User: The target is UPF0102 protein mlr4633 from Mesorhizobium japonicum.

Target sequence: MAERPSASRQKAYRRGHRGEWLAAAALMLKGYRILARRHRTRFGEIDLIARRGDLVVFVEVKARRSLMEAMEAIGHESERRIEAAADIWLSRQADYGRLSMRFDMVAVLPWRWPVHVENAFYGRN

Starting nanobody, numbered sequentially: QVQLQESGGGLVQAGGSLRLSCAASGSTSGINVYGWYRQAPGKEREFVAGIIRYSFTPYADSVKGRFTISRDNDTVYLQMNSLKPEDTAVYYCAAYRLPPSDYSDSTAYWGQGTQVTVSS

A model of the two together, with the target as the first chain:
Amino acid sequence: MAERPSASRQKAYRRGHRGEWLAAAALMLKGYRILARRHRTRFGEIDLIARRGDLVVFVEVKARRSLMEAMEAIGHESERRIEAAADIWLSRQADYGRLSMRFDMVAVLPWRWPVHVENAFYGRN
Amino acid sequence: QVQLQESGGGLVQAGGSLRLSCAASGSTSGINVYGWYRQAPGKEREFVAGIIRYSFTPYADSVKGRFTISRDNDTVYLQMNSLKPEDTAVYYCAAYRLPPSDYSDSTAYWGQGTQVTVSS
């Protein structure tokens, strides 16, 4: 009876390319320009960096079975890493002083349009 | 380079229907995300409907159940039924390329727009 432990769906959720691509598409449809994907720093990797006007958004993509599970995947260690990586990226921008930043999450869910959660890493700012 | 041409706009009575088309030409390989947007006078451009290669078709709440987006190769359609005066706007097609490089910017291509006017 437990014929499917969701292994095929979990494979799809855990394949970063597909989930990340869908998250990027959702952001592009909202008017964001995708500036970088899988941006590496010494503090870690940022899944997406996107911009709309003077707002730069640093995005973590979470592929999970539900929104609740995606929200639960947000952790303090992950917050510190993305904030540190974002600071490095921002320091290299020519218009650094004009940019504001936001830390978002995009939940990629089975058979659903992705859910964009603004300020998902809200706490410090 | 990608060029988008919208067509199918016009004047229609409330309750009527129109079908918009957006023909993409040029270097269309890798274009898998399209959107329809609209802008009424004095208002910000707003999202209407999108279509993603995996058959996701998100819609703005104001048009759900009345509008249907579809795609046939490099042509995207917006079937607009039960039109209301509030749907009056210039409708724009957009196409999006996310290049294979992880560090390359995304590219958005826009059409010039087609006017839809719904009289009461």

Advisor: All structures and binding effects described here are computed predictions, not laboratory measurements.

User: The nanobody's Pro58, in CDR2, rests against target Trp113. Is Pro58Met predicted to bind more strongly or more weakly than the starting design?

Advisor: Neither; predicted binding is equivalent. Methionine keeps the Trp113 contact, so one nonpolar side chain seems to stand in for another.

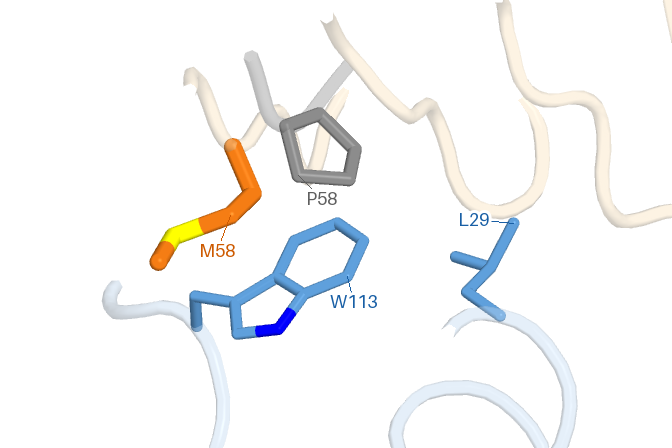
Pro58Met near target Leu29 and Trp113, with the old side chain gray, the new one orange and target residues blue. In every panel, a dashed line is a polar contact in that particular model; only those that persist from model to model count as bonds in the text.

User: Asn32 in CDR1 lies against target Trp21. How would you characterise the predicted effect of Asn32Leu?

Advisor: Neutral. Leucine meets the same tryptophan, and its greater hydrophobicity brings no evident benefit.

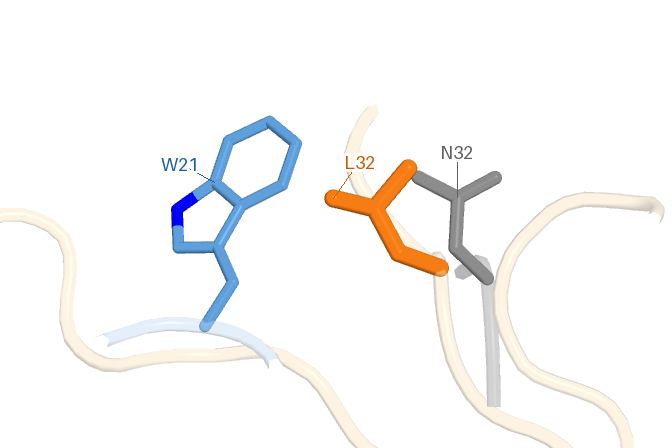
Asn32Leu beside target Trp21.

User: Gly35 in CDR1 just grazes target Leu29. Where does Gly35Ile stand relative to the starting design?

Advisor: Far behind in predicted binding, with no reliable bound arrangement. A branched side chain may not fit where glycine sits, crowding the interface or the nanobody itself.

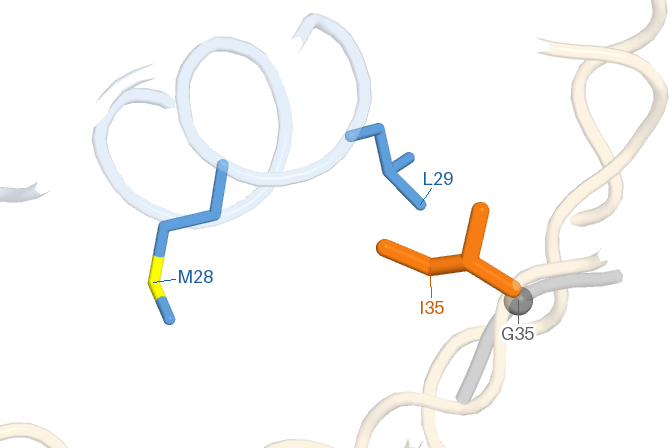
Gly35Ile with target Met28 and Leu29.

User: Phe56 in CDR2 contacts target Leu22 and Trp113. Should Phe56Tyr give a stronger binder or a weaker one?

Advisor: An equivalent one, by prediction. The ring keeps both contacts, and the added hydroxyl appears tolerated without finding a partner on the target.

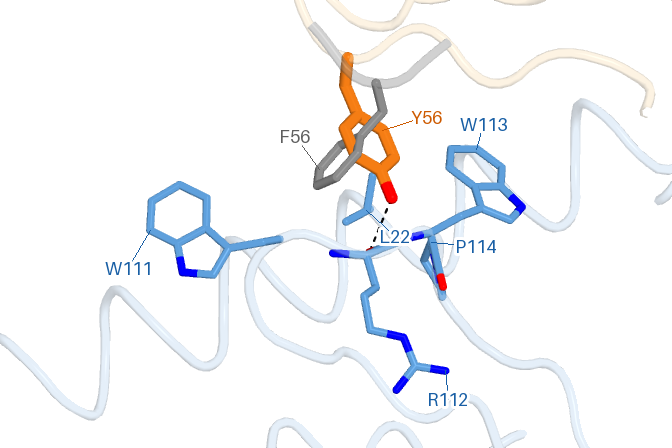
Phe56Tyr with target Leu22 and the Trp111 to Pro114 loop.

User: Tyr96 in CDR3 sits against target Met28 and Leu29. What does Tyr96Ser do to binding?

Advisor: Predicted binding suffers greatly, and no convincing complex emerges. Serine is probably too small and polar to cover these hydrophobic helix residues.

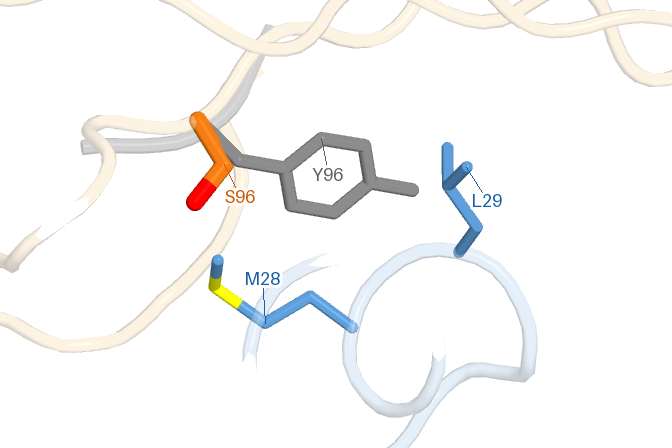
Tyr96Ser overlaid on the earlier pose, with target Met28 and Leu29.

User: Tyr54 in CDR2 touches target Trp21. Where does the Tyr54Leu mutant place?

Advisor: Level with the starting design in predicted binding. Leucine makes no consistent target contact, which suggests that this tyrosine contributes little.

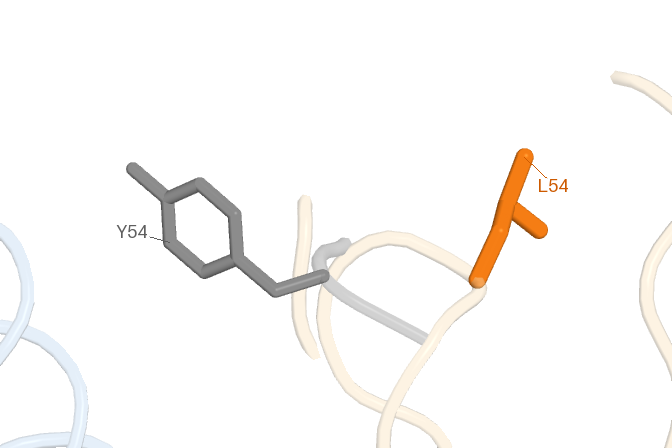
Tyr54Leu, with the old binder overlaid on the new pose.

User: In CDR3, Tyr96 covers target Met28 and Leu29, Leu98 meets Trp21 and Met28, Ser101 brushes Arg37, and Ser106 contacts Met28 and hydrogen-bonds to the Ile34 backbone. Is Tyr96Ala/Leu98Tyr/Ser101Leu/Ser106Tyr stronger or weaker?

Advisor: Much weaker, as modelled, and its placement is uncertain. Losing the ring at 96 could be enough, given the serine result, but the four substitutions cannot be separated here.

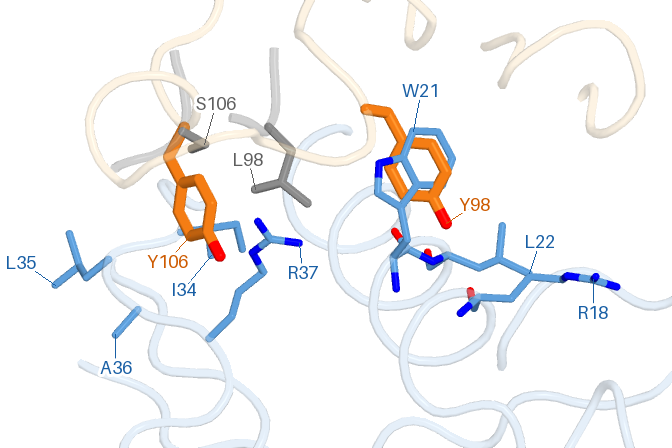
Ser106Tyr and Leu98Tyr overlaid on the earlier pose, with target residues including Trp21, Ile34 and Arg37.

User: What is the effect of Leu98Tyr alone, replacing the leucine that meets target Trp21 and Met28?

Advisor: Favourable: predicted binding improves, making this the current lead. Tyrosine keeps both contacts, reaches target Ala25 and hydrogen-bonds to the backbone at Trp21 and Leu22. Its length and hydroxyl probably let it engage more of the helix.

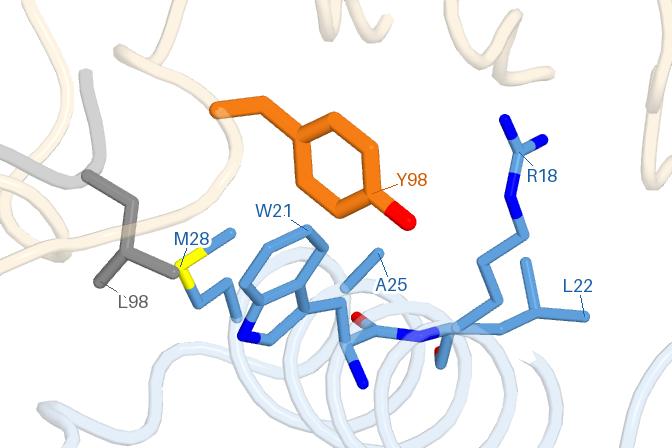
Leu98Tyr, with the old binder overlaid on the new pose, near target Trp21, Leu22, Ala25 and Met28.

User: In the current lead, Phe56 contacts target Leu22 and Trp113, Pro58 meets Trp113, Arg97 grazes Met28, and Tyr103 rests on Leu35. Where does Phe56Ile/Pro58Val/Arg97Gly/Tyr103Ile stand?

Advisor: Far behind the current lead in predicted binding. Ile56 loses target Leu22 and Ile103 hardly reaches Leu35, while the nanobody's Arg53 approaches the like-charged target Arg18. Thinner packing and repulsion may contribute, though no single substitution can be blamed.

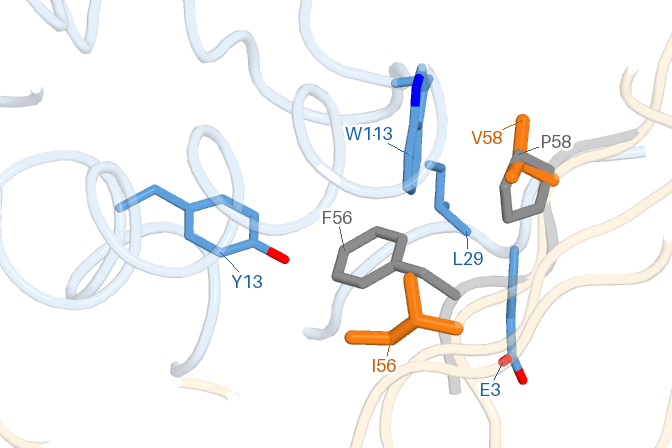
Phe56Ile and Pro58Val, with the old binder overlaid on the new pose, and target residues including Leu29 and Trp113.

User: Does Pro58Asn, replacing the proline against target Trp113, strengthen or weaken binding?

Advisor: It is predicted to weaken it, so the current lead stays. Asparagine still touches Trp113, and the contacts do not explain the drop. A polar amide may suit that ring less than proline or methionine in this background.

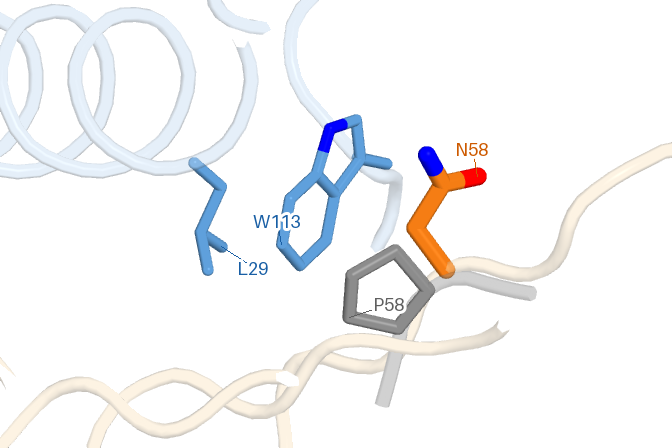
Pro58Asn with target Leu29 and Trp113.

User: Arg53 in CDR2 has no persistent target contact. How would you describe the effect of Arg53Gly?

Advisor: Neutral for predicted binding, although the nanobody shifts. Its Tyr98 gains a hydrogen bond to target Glu20 and contact with Ile34, while its Ser106 loses packing against Met28 and Ile34. These changes may cancel, and the substitution is not kept.

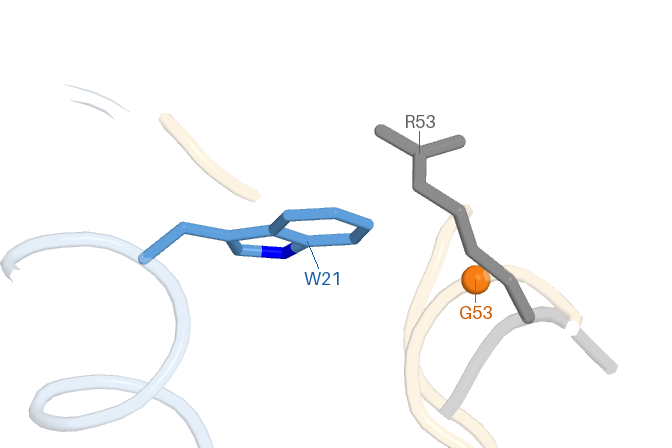
Arg53Gly beside target Trp21.

User: Where does Tyr96Phe, at the position covering target Met28 and Leu29, stand against the current lead?

Advisor: Ahead in predicted binding, so it becomes the current lead, retaining Tyr98. Phenylalanine covers the same two residues. Together with the serine result, this suggests that the ring matters and that the hydrophobic patch is better served without the hydroxyl.

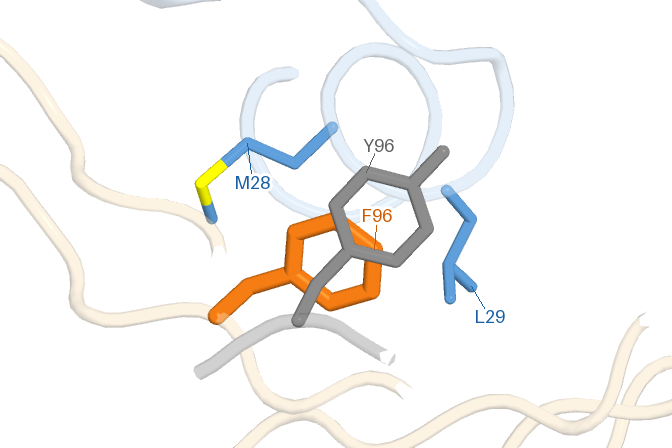
Tyr96Phe against target Met28 and Leu29.

User: Pro58 touches target Trp113. Tyr98 contacts Trp21, Ala24 and Met28 and bonds to the Trp21 backbone. Asp102 pairs with target Arg37 through backbone bonding and a salt bridge, while Thr107 has no lasting contact. Is Pro58Asn/Tyr98Leu/Asp102Pro/Thr107Ile a stronger binder or a weaker one?

Advisor: A stronger one, by prediction, and all four substitutions enter the current lead. Leu98 gives up the hydrogen bond but spans target Trp21, Met28, Ile34 and Arg37. Pro102 loses the salt bridge yet keeps the packing and backbone bond with Arg37. Asn58 still meets Trp113, Ile107 makes no regular contact, and the nanobody's Phe56 gains target Pro114.

Proline may stiffen CDR3 in a useful shape, but no substitution can take the credit. Earlier single mutants favoured proline over asparagine at 58 and tyrosine over leucine at 98, so either those preferences depend on context or the other changes outweigh them.

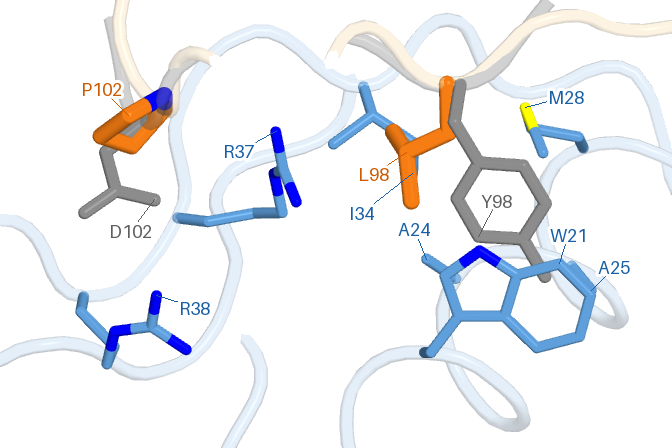
Tyr98Leu and Asp102Pro with target residues including Trp21, Met28, Ile34 and Arg37.

User: Arg53 now grazes target Trp21, Arg97 grazes Met28, Ser101 makes a backbone hydrogen bond with Arg37, and Ser104 brushes Ile34. What is the effect of Arg53Gly/Arg97Leu/Ser101Gly/Ser104Pro?

Advisor: Predicted binding is essentially unaltered, and the current lead stays. Pro104 nestles against target Ile34, Ala36 and Arg37, and the nanobody's Asp105 gains a backbone bond with Ile34. However, positions 99 to 101 lose their bonds to Arg37, and Leu98 leaves Trp21. The loop seems to trade one grip for another.

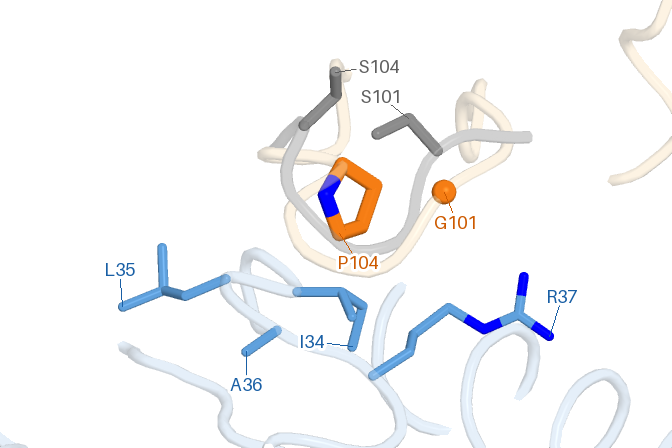
Ser104Pro and Ser101Gly beside target Ile34 to Arg37.

User: Tyr34 in CDR1 only skims target Leu29. Where does Tyr34Phe place?

Advisor: Level with the current lead in predicted binding, and it is not carried forward. Phenylalanine is just as peripheral, so the hydroxyl probably matters little.

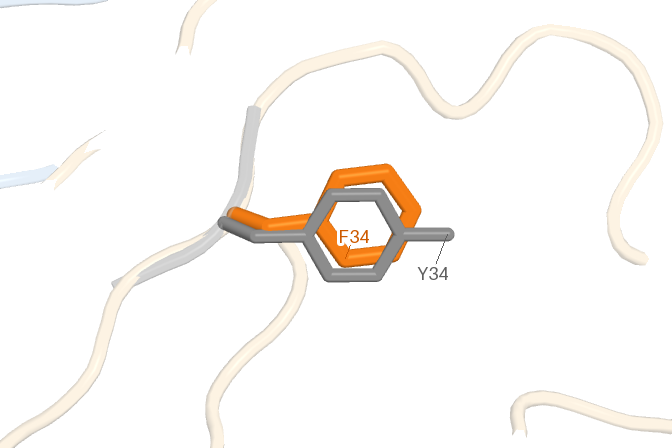
Close-up of Tyr34Phe.

User: Tyr34 skims target Leu29, and Leu98 spans Trp21, Met28, Ile34 and Arg37. Asp105 touches Leu35 and both packs and forms a salt bridge with Arg33, while Ser106 contacts Met28 and Ile34 and bonds to the latter's backbone. Is Tyr34Leu/Leu98Phe/Asp105Glu/Ser106Gly stronger or weaker?

Advisor: Much weaker, according to the prediction. Gly106 retains only the backbone-to-backbone bond with target Ile34. Phe98 exchanges Ile34 for Ala24, Glu105 keeps the salt bridge but loses packing on Arg33, and the nanobody's Pro100 loses its bond to Arg37. Leu34 stays peripheral. A looser hold on the target strand is plausible, but the individual effects are unresolved.

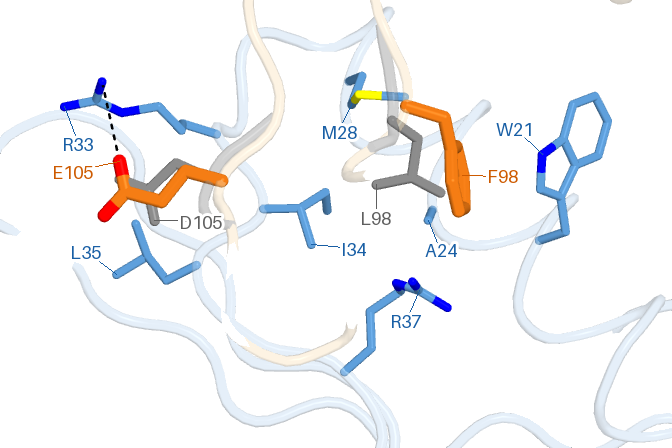
Leu98Phe and Asp105Glu with target residues including Trp21, Met28, Arg33 and Arg37.

User: Which design is best overall?

Advisor: The current lead, which differs from the start by Pro58Asn/Tyr96Phe/Asp102Pro/Thr107Ile, with position 98 back to leucine. It is predicted to bind far better than the starting nanobody, with a confidently modelled interface.

Its sequence is: QVQLQESGGGLVQAGGSLRLSCAASGSTSGINVYGWYRQAPGKEREFVAGIIRYSFTNYADSVKGRFTISRDNDTVYLQMNSLKPEDTAVYYCAAFRLPPSPYSDSIAYWGQGTQVTVSS

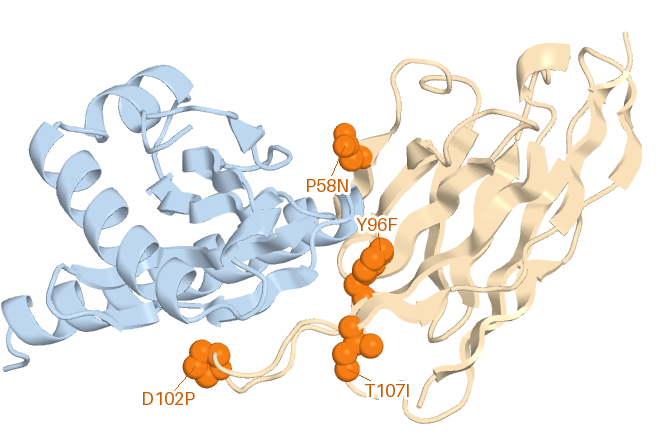
The final complex, with the target pale blue, the binder pale orange and side chains that differ from the start as orange spheres.

User: What does this target want from a binder?

Advisor: The predictions favour hydrophobic cover for the target helix bearing Trp21, Leu22, Ala25, Met28 and Leu29. The clearest preference is an aromatic ring at nanobody position 96, with phenylalanine ahead of tyrosine. Leucine or tyrosine serves at 98, depending on context. The nanobody's Val33, Phe47 and Ile52 complete the cover, and a ring at 56, phenylalanine or tyrosine, bridges to target Trp113.

Along the target strand from Arg33 to Arg37, the favoured design uses backbone hydrogen bonds from nanobody residues 99 to 102, an Asp105 salt bridge to Arg33, and a small Ser106 that bonds to Ile34. A salt bridge to target Arg37 appears dispensable.

Nanobody positions 32, 34, 53 and 54 tolerate the single substitutions tried without predicted gain. The predictions argue against bulk at 35 and a small side chain at 96. More tentatively, since the evidence comes from combined mutants, they discourage removing the rings at 56 and 103 or replacing Ser106.